# Substitutions in a minibinder against a DUF3325 protein

The target is a DUF3325 domain-containing protein from Sphingomonadaceae.

Target sequence: MIWLWLSAAFMVTTAGVHSVLGYRRLIVPLLRSEAGPLADPLSRRIIRFAWHATSVLMLISAAAVAWPGTSPSLLTVVGAAWLATGLVNAAYTRGRHIAWPALSGAGIFALIGALANP

Starting binder sequence: DPLVEEDDEEDAAFVEAADEVGEEVGGGRGEILAALLILAYYTFKSQRNQGELFNAIEDGESEEKIEKAADRFVRAMLKMAPALMRLVDALANN

Predicted starting complex, target first:
């Protein structure tokens, strides 16, 4: 129970940071550059949509791990995916990007929650 | 651009493999699984390319290298939207 709530809290926090700080610090300057494929206005709209849609997927993950009837198998898949994502982020950025502890933590807590509720 | 061509070839190979997995599973579950695999693939590539862009900036790489990393990131992100729509379609029809 508590482990799944912690996992969901990390996921919601990650989604919020992703759509607010990540959007403002990475996506907005990138869109303003209009470089390469971003010279096309439709492509700019697609990028904005895809970025925020990823945040929605994170919120769906949070709902899934917090939902009282979610099977331990699904919790394991979601937790493993989040943990793998966090570890991949750490590997690619050599641990310098703040996202990997949040992603990894969300995954670990979901995995612990799955084991606690067989 | 040789890097874009390599990405497109790698992407096409993965999509074909995902489609084959979906056909082996069969039915609506197969369609959903293939769509999920393709979406996961482009999500992973977008995250990887974002990391490479982050590293290029932090390592003080040339403007040319940073632009190439940004281009690869944007191209991966652009492919995520159709992959998401494919998943939505699979869920709606099954």
């Amino acid at each position: 129970m508590i482990w799944l709530w912690l996992s969901a809290a990390f996921m919601v926090t990650t989604a919020g940071v992703h759509s607010v700080l990540g959007y403002r610090r990475l996506i907005v300057p990138l869109l303003r550059s209009e470089a390469g494929p971003l010279a096309d206005p439709l492509s700019r709209r697609i990028i904005r949509f895809a970025w925020h849609a990823t945040s929605v997927l994170m919120l769906i993950s949070a709902a899934a791990v917090a939902w009282p009837g979610t099977s331990p198998s699904l919790l394991t898949v979601v937790g493993a995916a989040w943990l793998a994502t966090g570890l991949v982020n750490a590997a690619y950025t050599r641990g310098r990007h703040i996202a990997w502890p949040a992603l990894s933590g969300a995954g670990i807590f979901a995995l612990i929650g799955a084991l606690a509720n067989p | 651009d040789p890097l874009v061509e390599e990405d497109d070839e790698e992407d096409a190979a993965f999509v074909e493999a995902a489609d084959e997995v979906g056909e082996e599973v069969g039915g609506g579950r197969g369609e959903i699984l293939a769509a999920l695999l393709i979406l996961a693939y482009y999500t992973f590539k977008s995250q990887r390319n974002q990391g490479e862009l982050f590293n290029a900036i932090e390592d003080g790489e040339s403007e040319e290298k940073i632009e190439k990393a940004a281009d690869r990131f944007v191209r991966a992100m652009l492919k995520m939207a159709p992959a998401l729509m494919r998943l939505v379609d699979a869920l709606a029809n099954n």

All structures and binding effects here are computed rather than measured, and may be mistaken.

## Step 1: F54V + M77Q

What happens when the binder's F54, on helix 2, shrinks to valine and its M77, on helix 3, becomes glutamine?

Predicted affinity falls, so the starting design remains the running best. F54 lies against target T93, R96 and H97, and M77 against target I47, A50 and W51. The variant cannot be placed reliably, leaving its contacts unknown. Valine's shorter reach or glutamine's polarity could each be responsible.

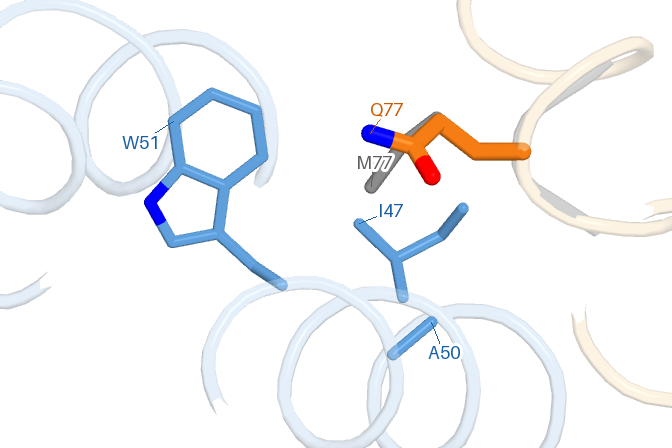
M77Q is shown with the old side chain in gray, the new one in orange, and target I47, A50 and W51 in blue. In every panel, a dashed line is a polar contact in that particular model; the text follows the consensus of the predictions, so the two can differ.

## Step 2: T43Y

How does the binder fare with tyrosine in place of the small T43 on helix 2?

Predicted binding is about the same, and the substitution is not kept. Threonine has no consistent partner, whereas tyrosine reaches far enough to hydrogen-bond with target T85. Meanwhile binder F73 loses contact with target L26, which may offset the new bond.

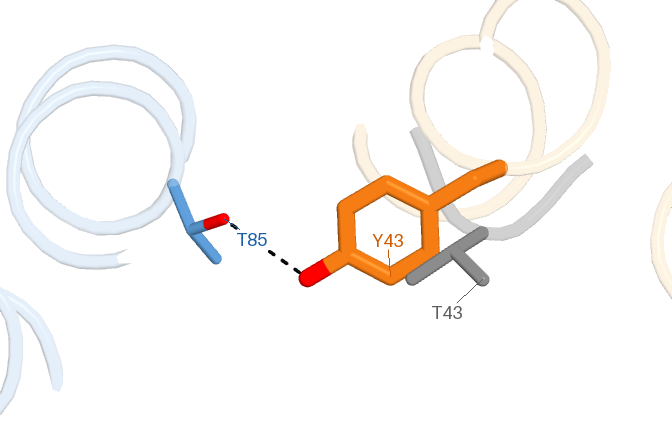
T43Y is shown beside target T85.

## Step 3: F44R + L78T

What follows from putting arginine at binder position 44, on helix 2, and threonine at 78, on helix 3?

The result is a large predicted loss, and both are discarded. F44 originally rests on target V88 and Y92, while L78 nestles among target P37, S43, I46 and I47. No dependable binding arrangement emerges afterward. A charge and a short polar group probably suit these largely nonpolar patches poorly, though their effects cannot be separated.

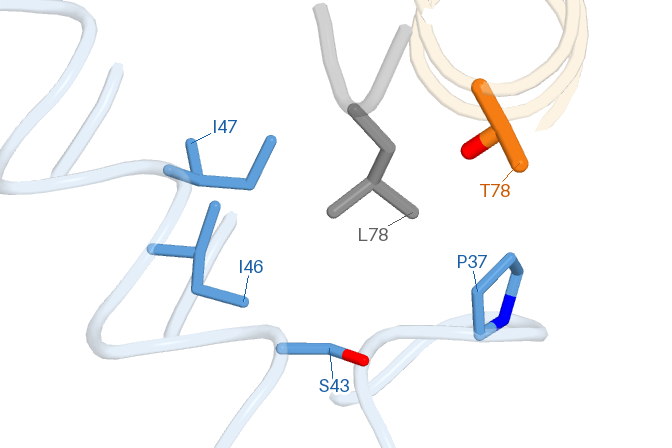
L78T is shown among target P37, S43, I46 and I47.

## Step 4: R48D + V74W

Suppose binder R48 on helix 2 reverses its charge while V74 on helix 3 grows into tryptophan: what changes?

The modelled interaction gets much weaker, so the starting design stays. Binder R48 lies along target Y92, and V74 fits against target P37, L38 and I47. The variant's position is uncertain. Tryptophan may overfill the valine's space, or aspartate may be a poor neighbor for the aromatic ring.

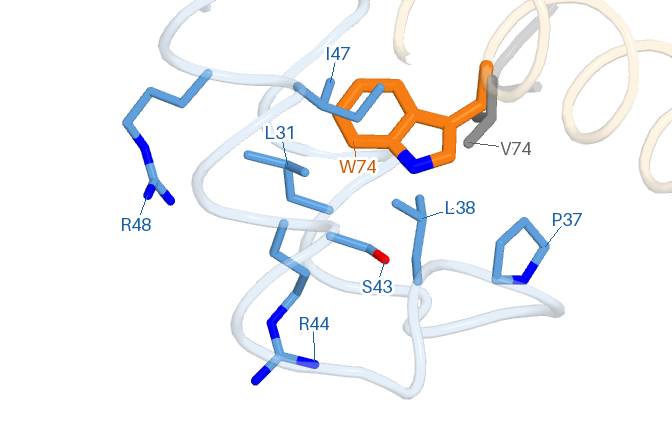
V74W is overlaid on the earlier design's pose, with target residues including L31, P37, L38, S43 and I47.

## Step 5: L39F

Does it matter whether binder position 39, on helix 2, holds leucine or phenylalanine?

Phenylalanine is predicted to strengthen binding greatly, and this variant becomes the running best. Leucine makes no lasting contact, but the new ring meets target L57. Binder M85 also gains contact with target F49. The longer side chain plausibly bridges a gap and extends the hydrophobic interface.

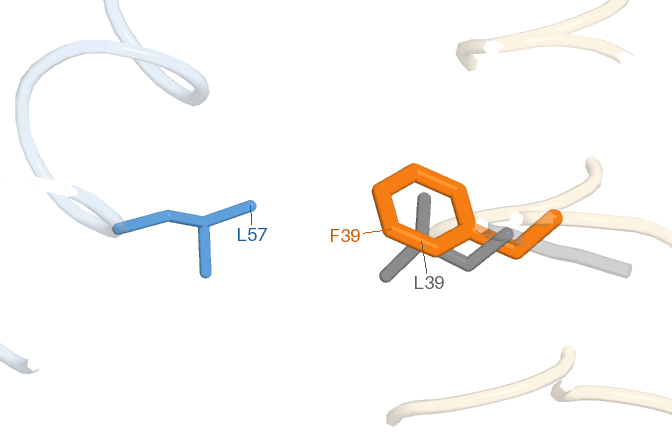
L39F is shown next to target L57.

## Step 6: F44M + R75I

What is the effect of methionine at binder position 44 together with isoleucine at 75, on helix 3?

Predicted affinity falls, and neither is carried forward. In the running best, F44 only grazes target Y92; methionine meets target V88 instead. Isoleucine keeps arginine's contact with target P37, but binder L78 loses its own contact with that proline. This loosening may contribute, though it cannot be assigned to either substitution.

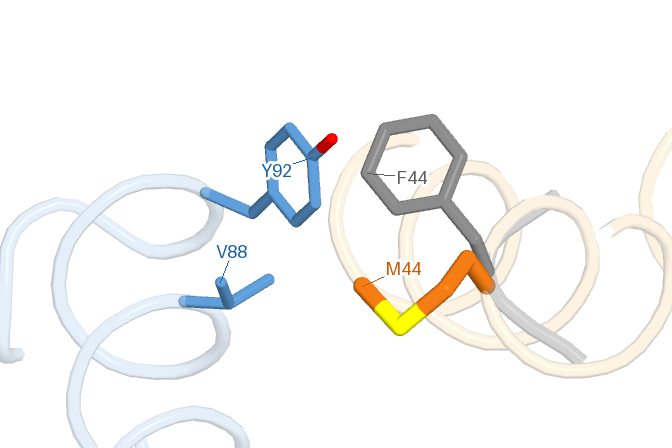
F44M is shown with target V88 and Y92.

## Step 7: R48I

How does replacing the binder's charged R48 with isoleucine play out?

The modelled interaction gets stronger, and R48I joins L39F in the running best. Both side chains lie against target Y92, but binder F44 now gains contacts with target A84 and V88, and binder Q47 with target T85. A compact, uncharged side chain may let this stretch of helix 2 settle more closely. That would also fit the predicted loss in the pair containing R48D.

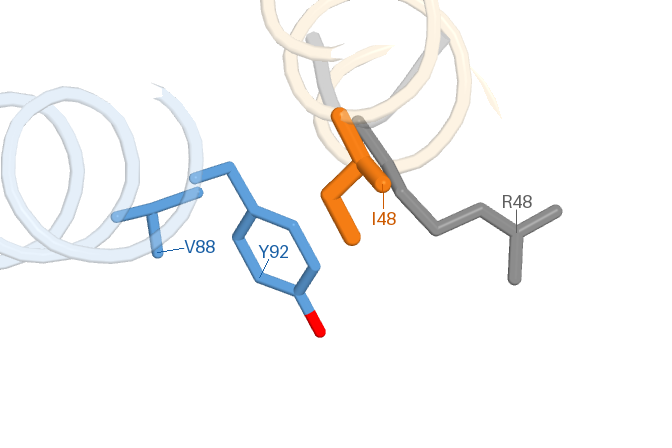
R48I is shown near target V88 and Y92.

## Step 8: M77R

What does arginine do in place of the binder's M77?

It is predicted to weaken binding and is dropped. Methionine sits against target A50 and W51. Arginine retains the W51 contact and hydrogen-bonds to target T54 and the A50 backbone, while binder F73 also reaches W51. These added contacts do not explain the outcome. Removing a polar group from water may cost more than the bonds repay, consistent with the pair containing M77Q.

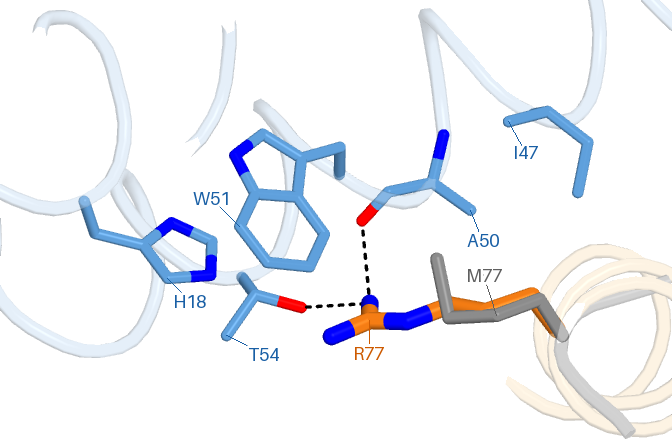
M77R is shown among target H18, I47, A50, W51 and T54.

## Step 9: F73L

What comes of exchanging the binder's aromatic F73, on helix 3, for leucine?

Predicted affinity falls sharply, so F73 stays. Its ring covers target L26, I27 and L30, whereas leucine merely brushes L26 and L30. Binder V74 and M80 pick up contacts, but binder Q47 loses packing against target T85 and V88, and M77 against target A50. Hydrophobicity alone seems insufficient here: the patch appears to need the ring's size and shape.

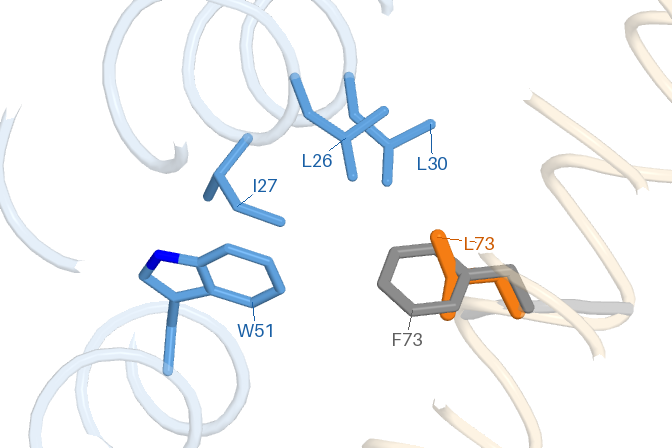
F73L is shown with target L26, I27, L30 and W51.

## Step 10: R75P

How does the binder respond to proline at position 75?

The predicted loss is large, and arginine is retained. R75 touches target P37, while the variant has no trustworthy placement. Proline lacks the backbone hydrogen needed for helical hydrogen bonding, so it may distort helix 3 right beside the binder's interface residues F73, V74 and L78.

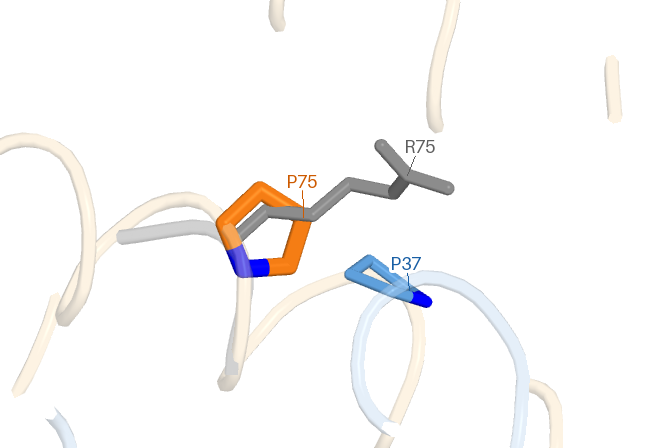
R75P is shown beside target P37.

## Step 11: F39L + L78M

What if binder position 39 returns to leucine while L78 becomes methionine?

The modelled interaction gets far weaker, and the pair is set aside. Position 39 no longer reaches target L57. Methionine keeps target P37, S43 and I47 but misses I46, and binder R75 parts from P37. Undoing step 5 could account for much of this, so the cost of L78M itself is unclear.

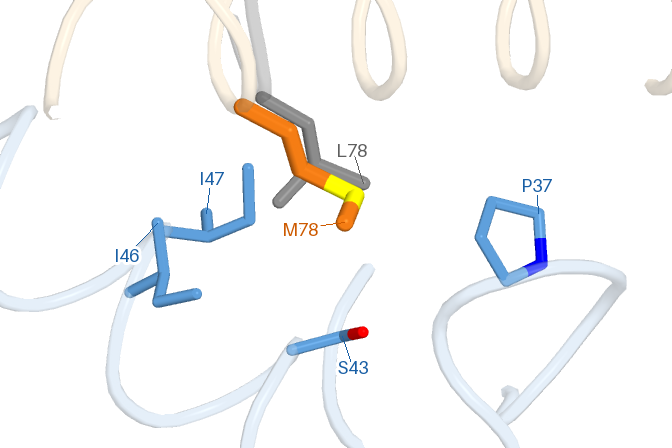
L78M is shown among target P37, S43, I46 and I47.

## Step 12: A81W

What happens when the binder's small A81, on helix 3, becomes tryptophan?

Predicted affinity drops steeply, leaving the running best unchanged. Alanine only skims target I46 and A50. Tryptophan makes fuller contact, with target I46 and F49, but binder F39 separates from target L57. The bulky ring may act as a wedge, improving local contact while lifting another part of the interface away.

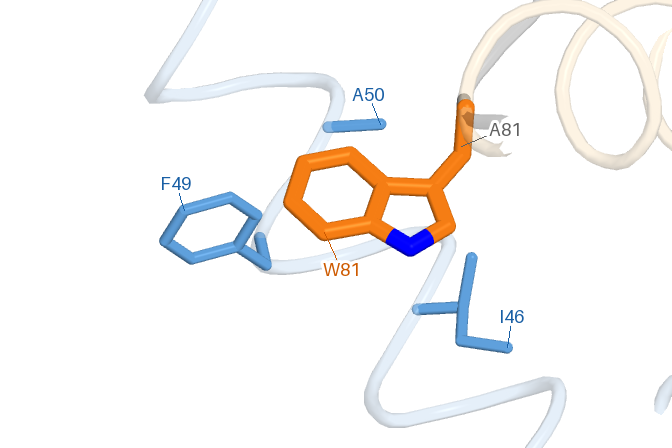
A81W is shown with target I46, F49 and A50.

## Step 13: E58Y + F73M

How do tyrosine at binder position 58, on helix 2, and methionine at 73 act together?

They are predicted to weaken binding greatly, and neither is kept. E58 lightly touches target R96, and F73 covers target L26, I27 and L30; the variant's contacts cannot be established. Given step 9, losing the F73 ring is a likely cause, although removing a negative charge near R96 could also matter.

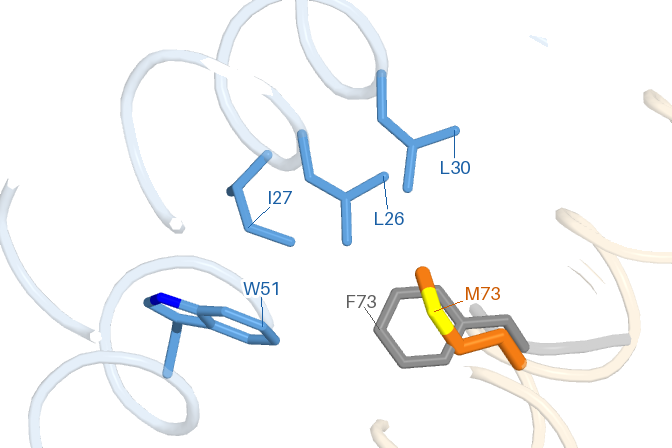
F73M is shown near target L26, I27, L30 and W51.

## Step 14: F54K + F73L

What results from turning binder F54 into lysine and F73 into leucine?

A large predicted loss results, and both phenylalanines stay. Lysine keeps target H97 but gives up T93 and R96, and leucine scarcely reaches target L26 and L30. New contacts elsewhere, including a salt bridge from binder E58 to target R96, apparently do not compensate. Since F73L alone gives a large predicted loss, this step says little about lysine's own effect.

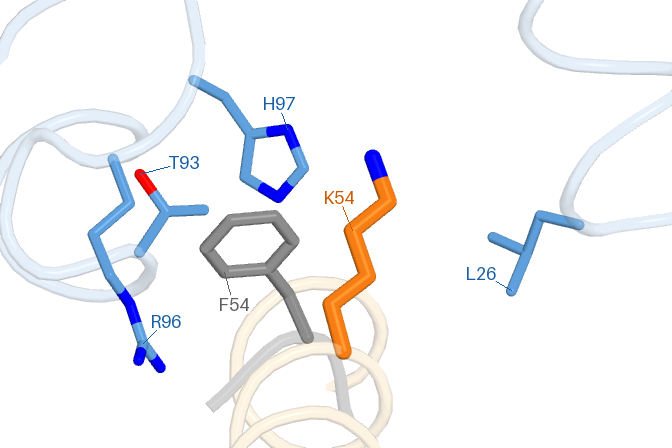
F54K is shown with target L26, T93, R96 and H97.

## Step 15: F54Y + F73V

And if binder F54 becomes tyrosine while F73 becomes valine?

Predicted affinity falls a long way, and the running best stands. The original rings meet target T93, R96 and H97, and target L26, I27 and L30, respectively. No reliable complex is obtained for the variant. Tyrosine preserves a ring, while valine is even shorter than leucine, so F73V is the likelier cause, though it is not isolated.

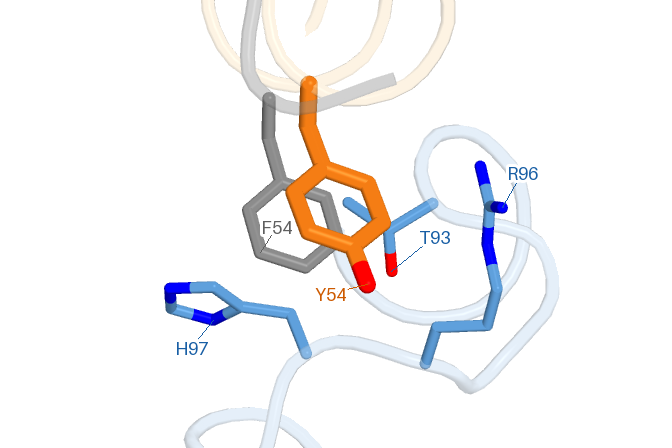
F54Y is overlaid on the earlier design's pose, beside target T93, R96 and H97.

## Step 16: Q50M

What does methionine do in place of the binder's polar Q50, on helix 2?

Predicted affinity is essentially unchanged, and glutamine stays. Both side chains touch target L26 and W51. They are similar in length and flexibility, which suggests that removing polarity without reaching a new partner achieves little here.

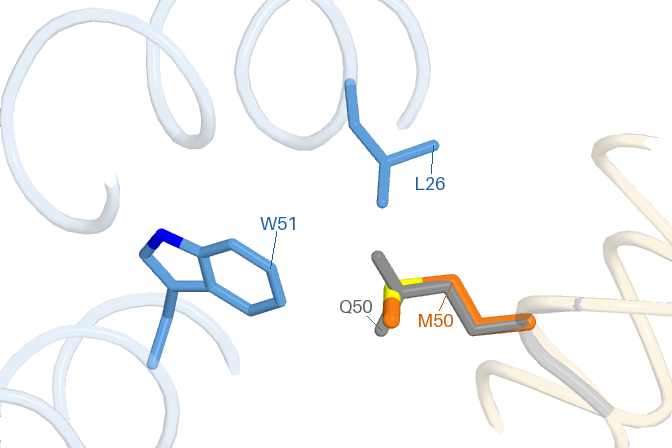
Q50M is shown next to target L26 and W51.

## Step 17: R75W

How does tryptophan compare with arginine at binder position 75?

The modelled interaction gets weaker, so R75 remains. Either residue touches target P37. Binder M80 and L84 gain contacts with target A50 and F49, respectively, while binder F44 loses target A84. These shifts offer no clear explanation. Arginine's compatibility with both helices and water may matter, as isoleucine, proline and tryptophan here all accompany predicted losses.

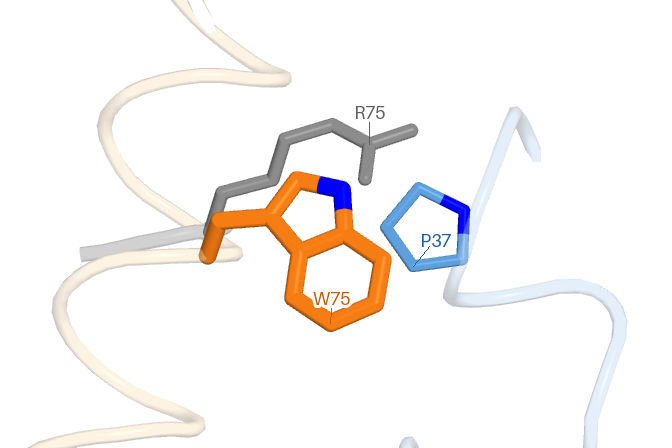
R75W is shown beside target P37.

## Step 18: T43Y + Q50Y

What happens with tyrosines at both binder positions 43 and 50?

Predicted affinity rises, and the pair enters the running best. Unlike threonine, Y43 rests against target T85 and hydrogen-bonds to it. Y50 keeps target L26 and trades W51 for H97, with which it also forms a hydrogen bond. Binder L84 gains target L57, while binder Q47 loses its contacts with target T85 and V88, including a backbone hydrogen bond.

Tyrosine offers both a broad ring and a hydroxyl, which may suit these partly polar sites. T43Y alone changes little in step 2, but in an earlier design, so the predicted gain could come from Q50Y or from the combination.

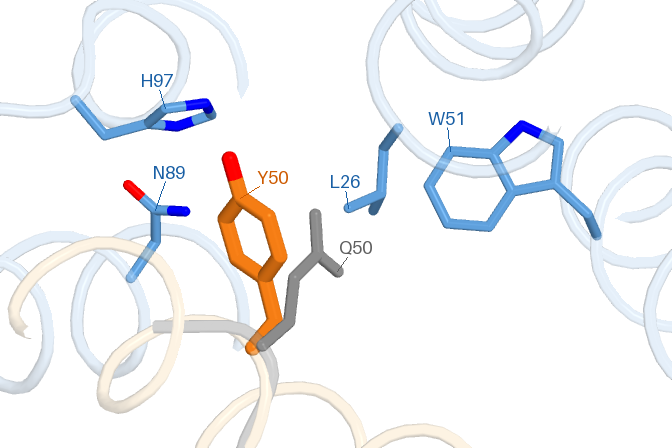
Q50Y is shown among target L26, W51, N89 and H97.

## The resulting design

The best design overall carries L39F + T43Y + R48I + Q50Y. It shows a large predicted gain over the start, and its interface is modelled with confidence.

Final binder sequence: DPLVEEDDEEDAAFVEAADEVGEEVGGGRGEILAALLIFAYYYFKSQINYGELFNAIEDGESEEKIEKAADRFVRAMLKMAPALMRLVDALANN

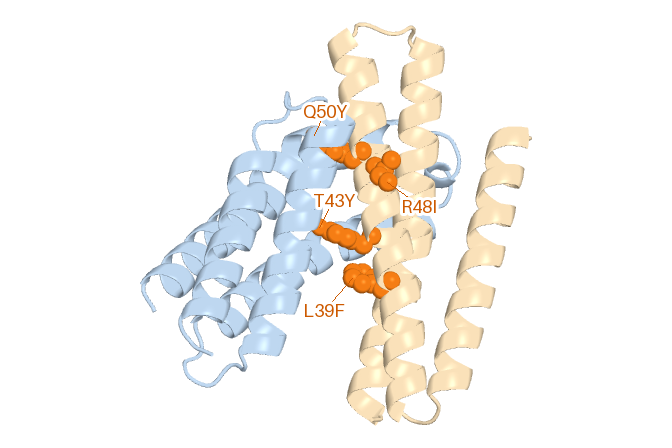
The whole final complex shows the target in pale blue and the binder in pale orange, with side chains that differ from the start as orange spheres.

## What this target wants from a binder

On binder helix 2, the predictions favor phenylalanine at 39 to reach target L57, and nonpolar isoleucine at 48 against target Y92. Tyrosines at 43 and 50 are favored as a pair, bonding to target T85 and H97. The model also keeps binder F44 against target A84 and V88, and F54 against target T93, R96 and H97, though neither is varied alone. Binder N55 and D59, never varied, supply hydrogen bonds and salt bridges around target Y92, R94 and R96.

On binder helix 3, the predictions favor the F73 ring over target L26 and L30, uncharged M77 beside target A50 and W51, arginine at 75 and a small residue at 81. Binder V74 and L78 provide aliphatic packing around target I47, with support only from paired substitutions.

The predictions argue against smaller, nonaromatic side chains at binder position 73, arginine at 77, proline or tryptophan at 75, and tryptophan's bulk at 81. Extra contacts alone are a poor guide, especially when they bury a charge or displace packing elsewhere.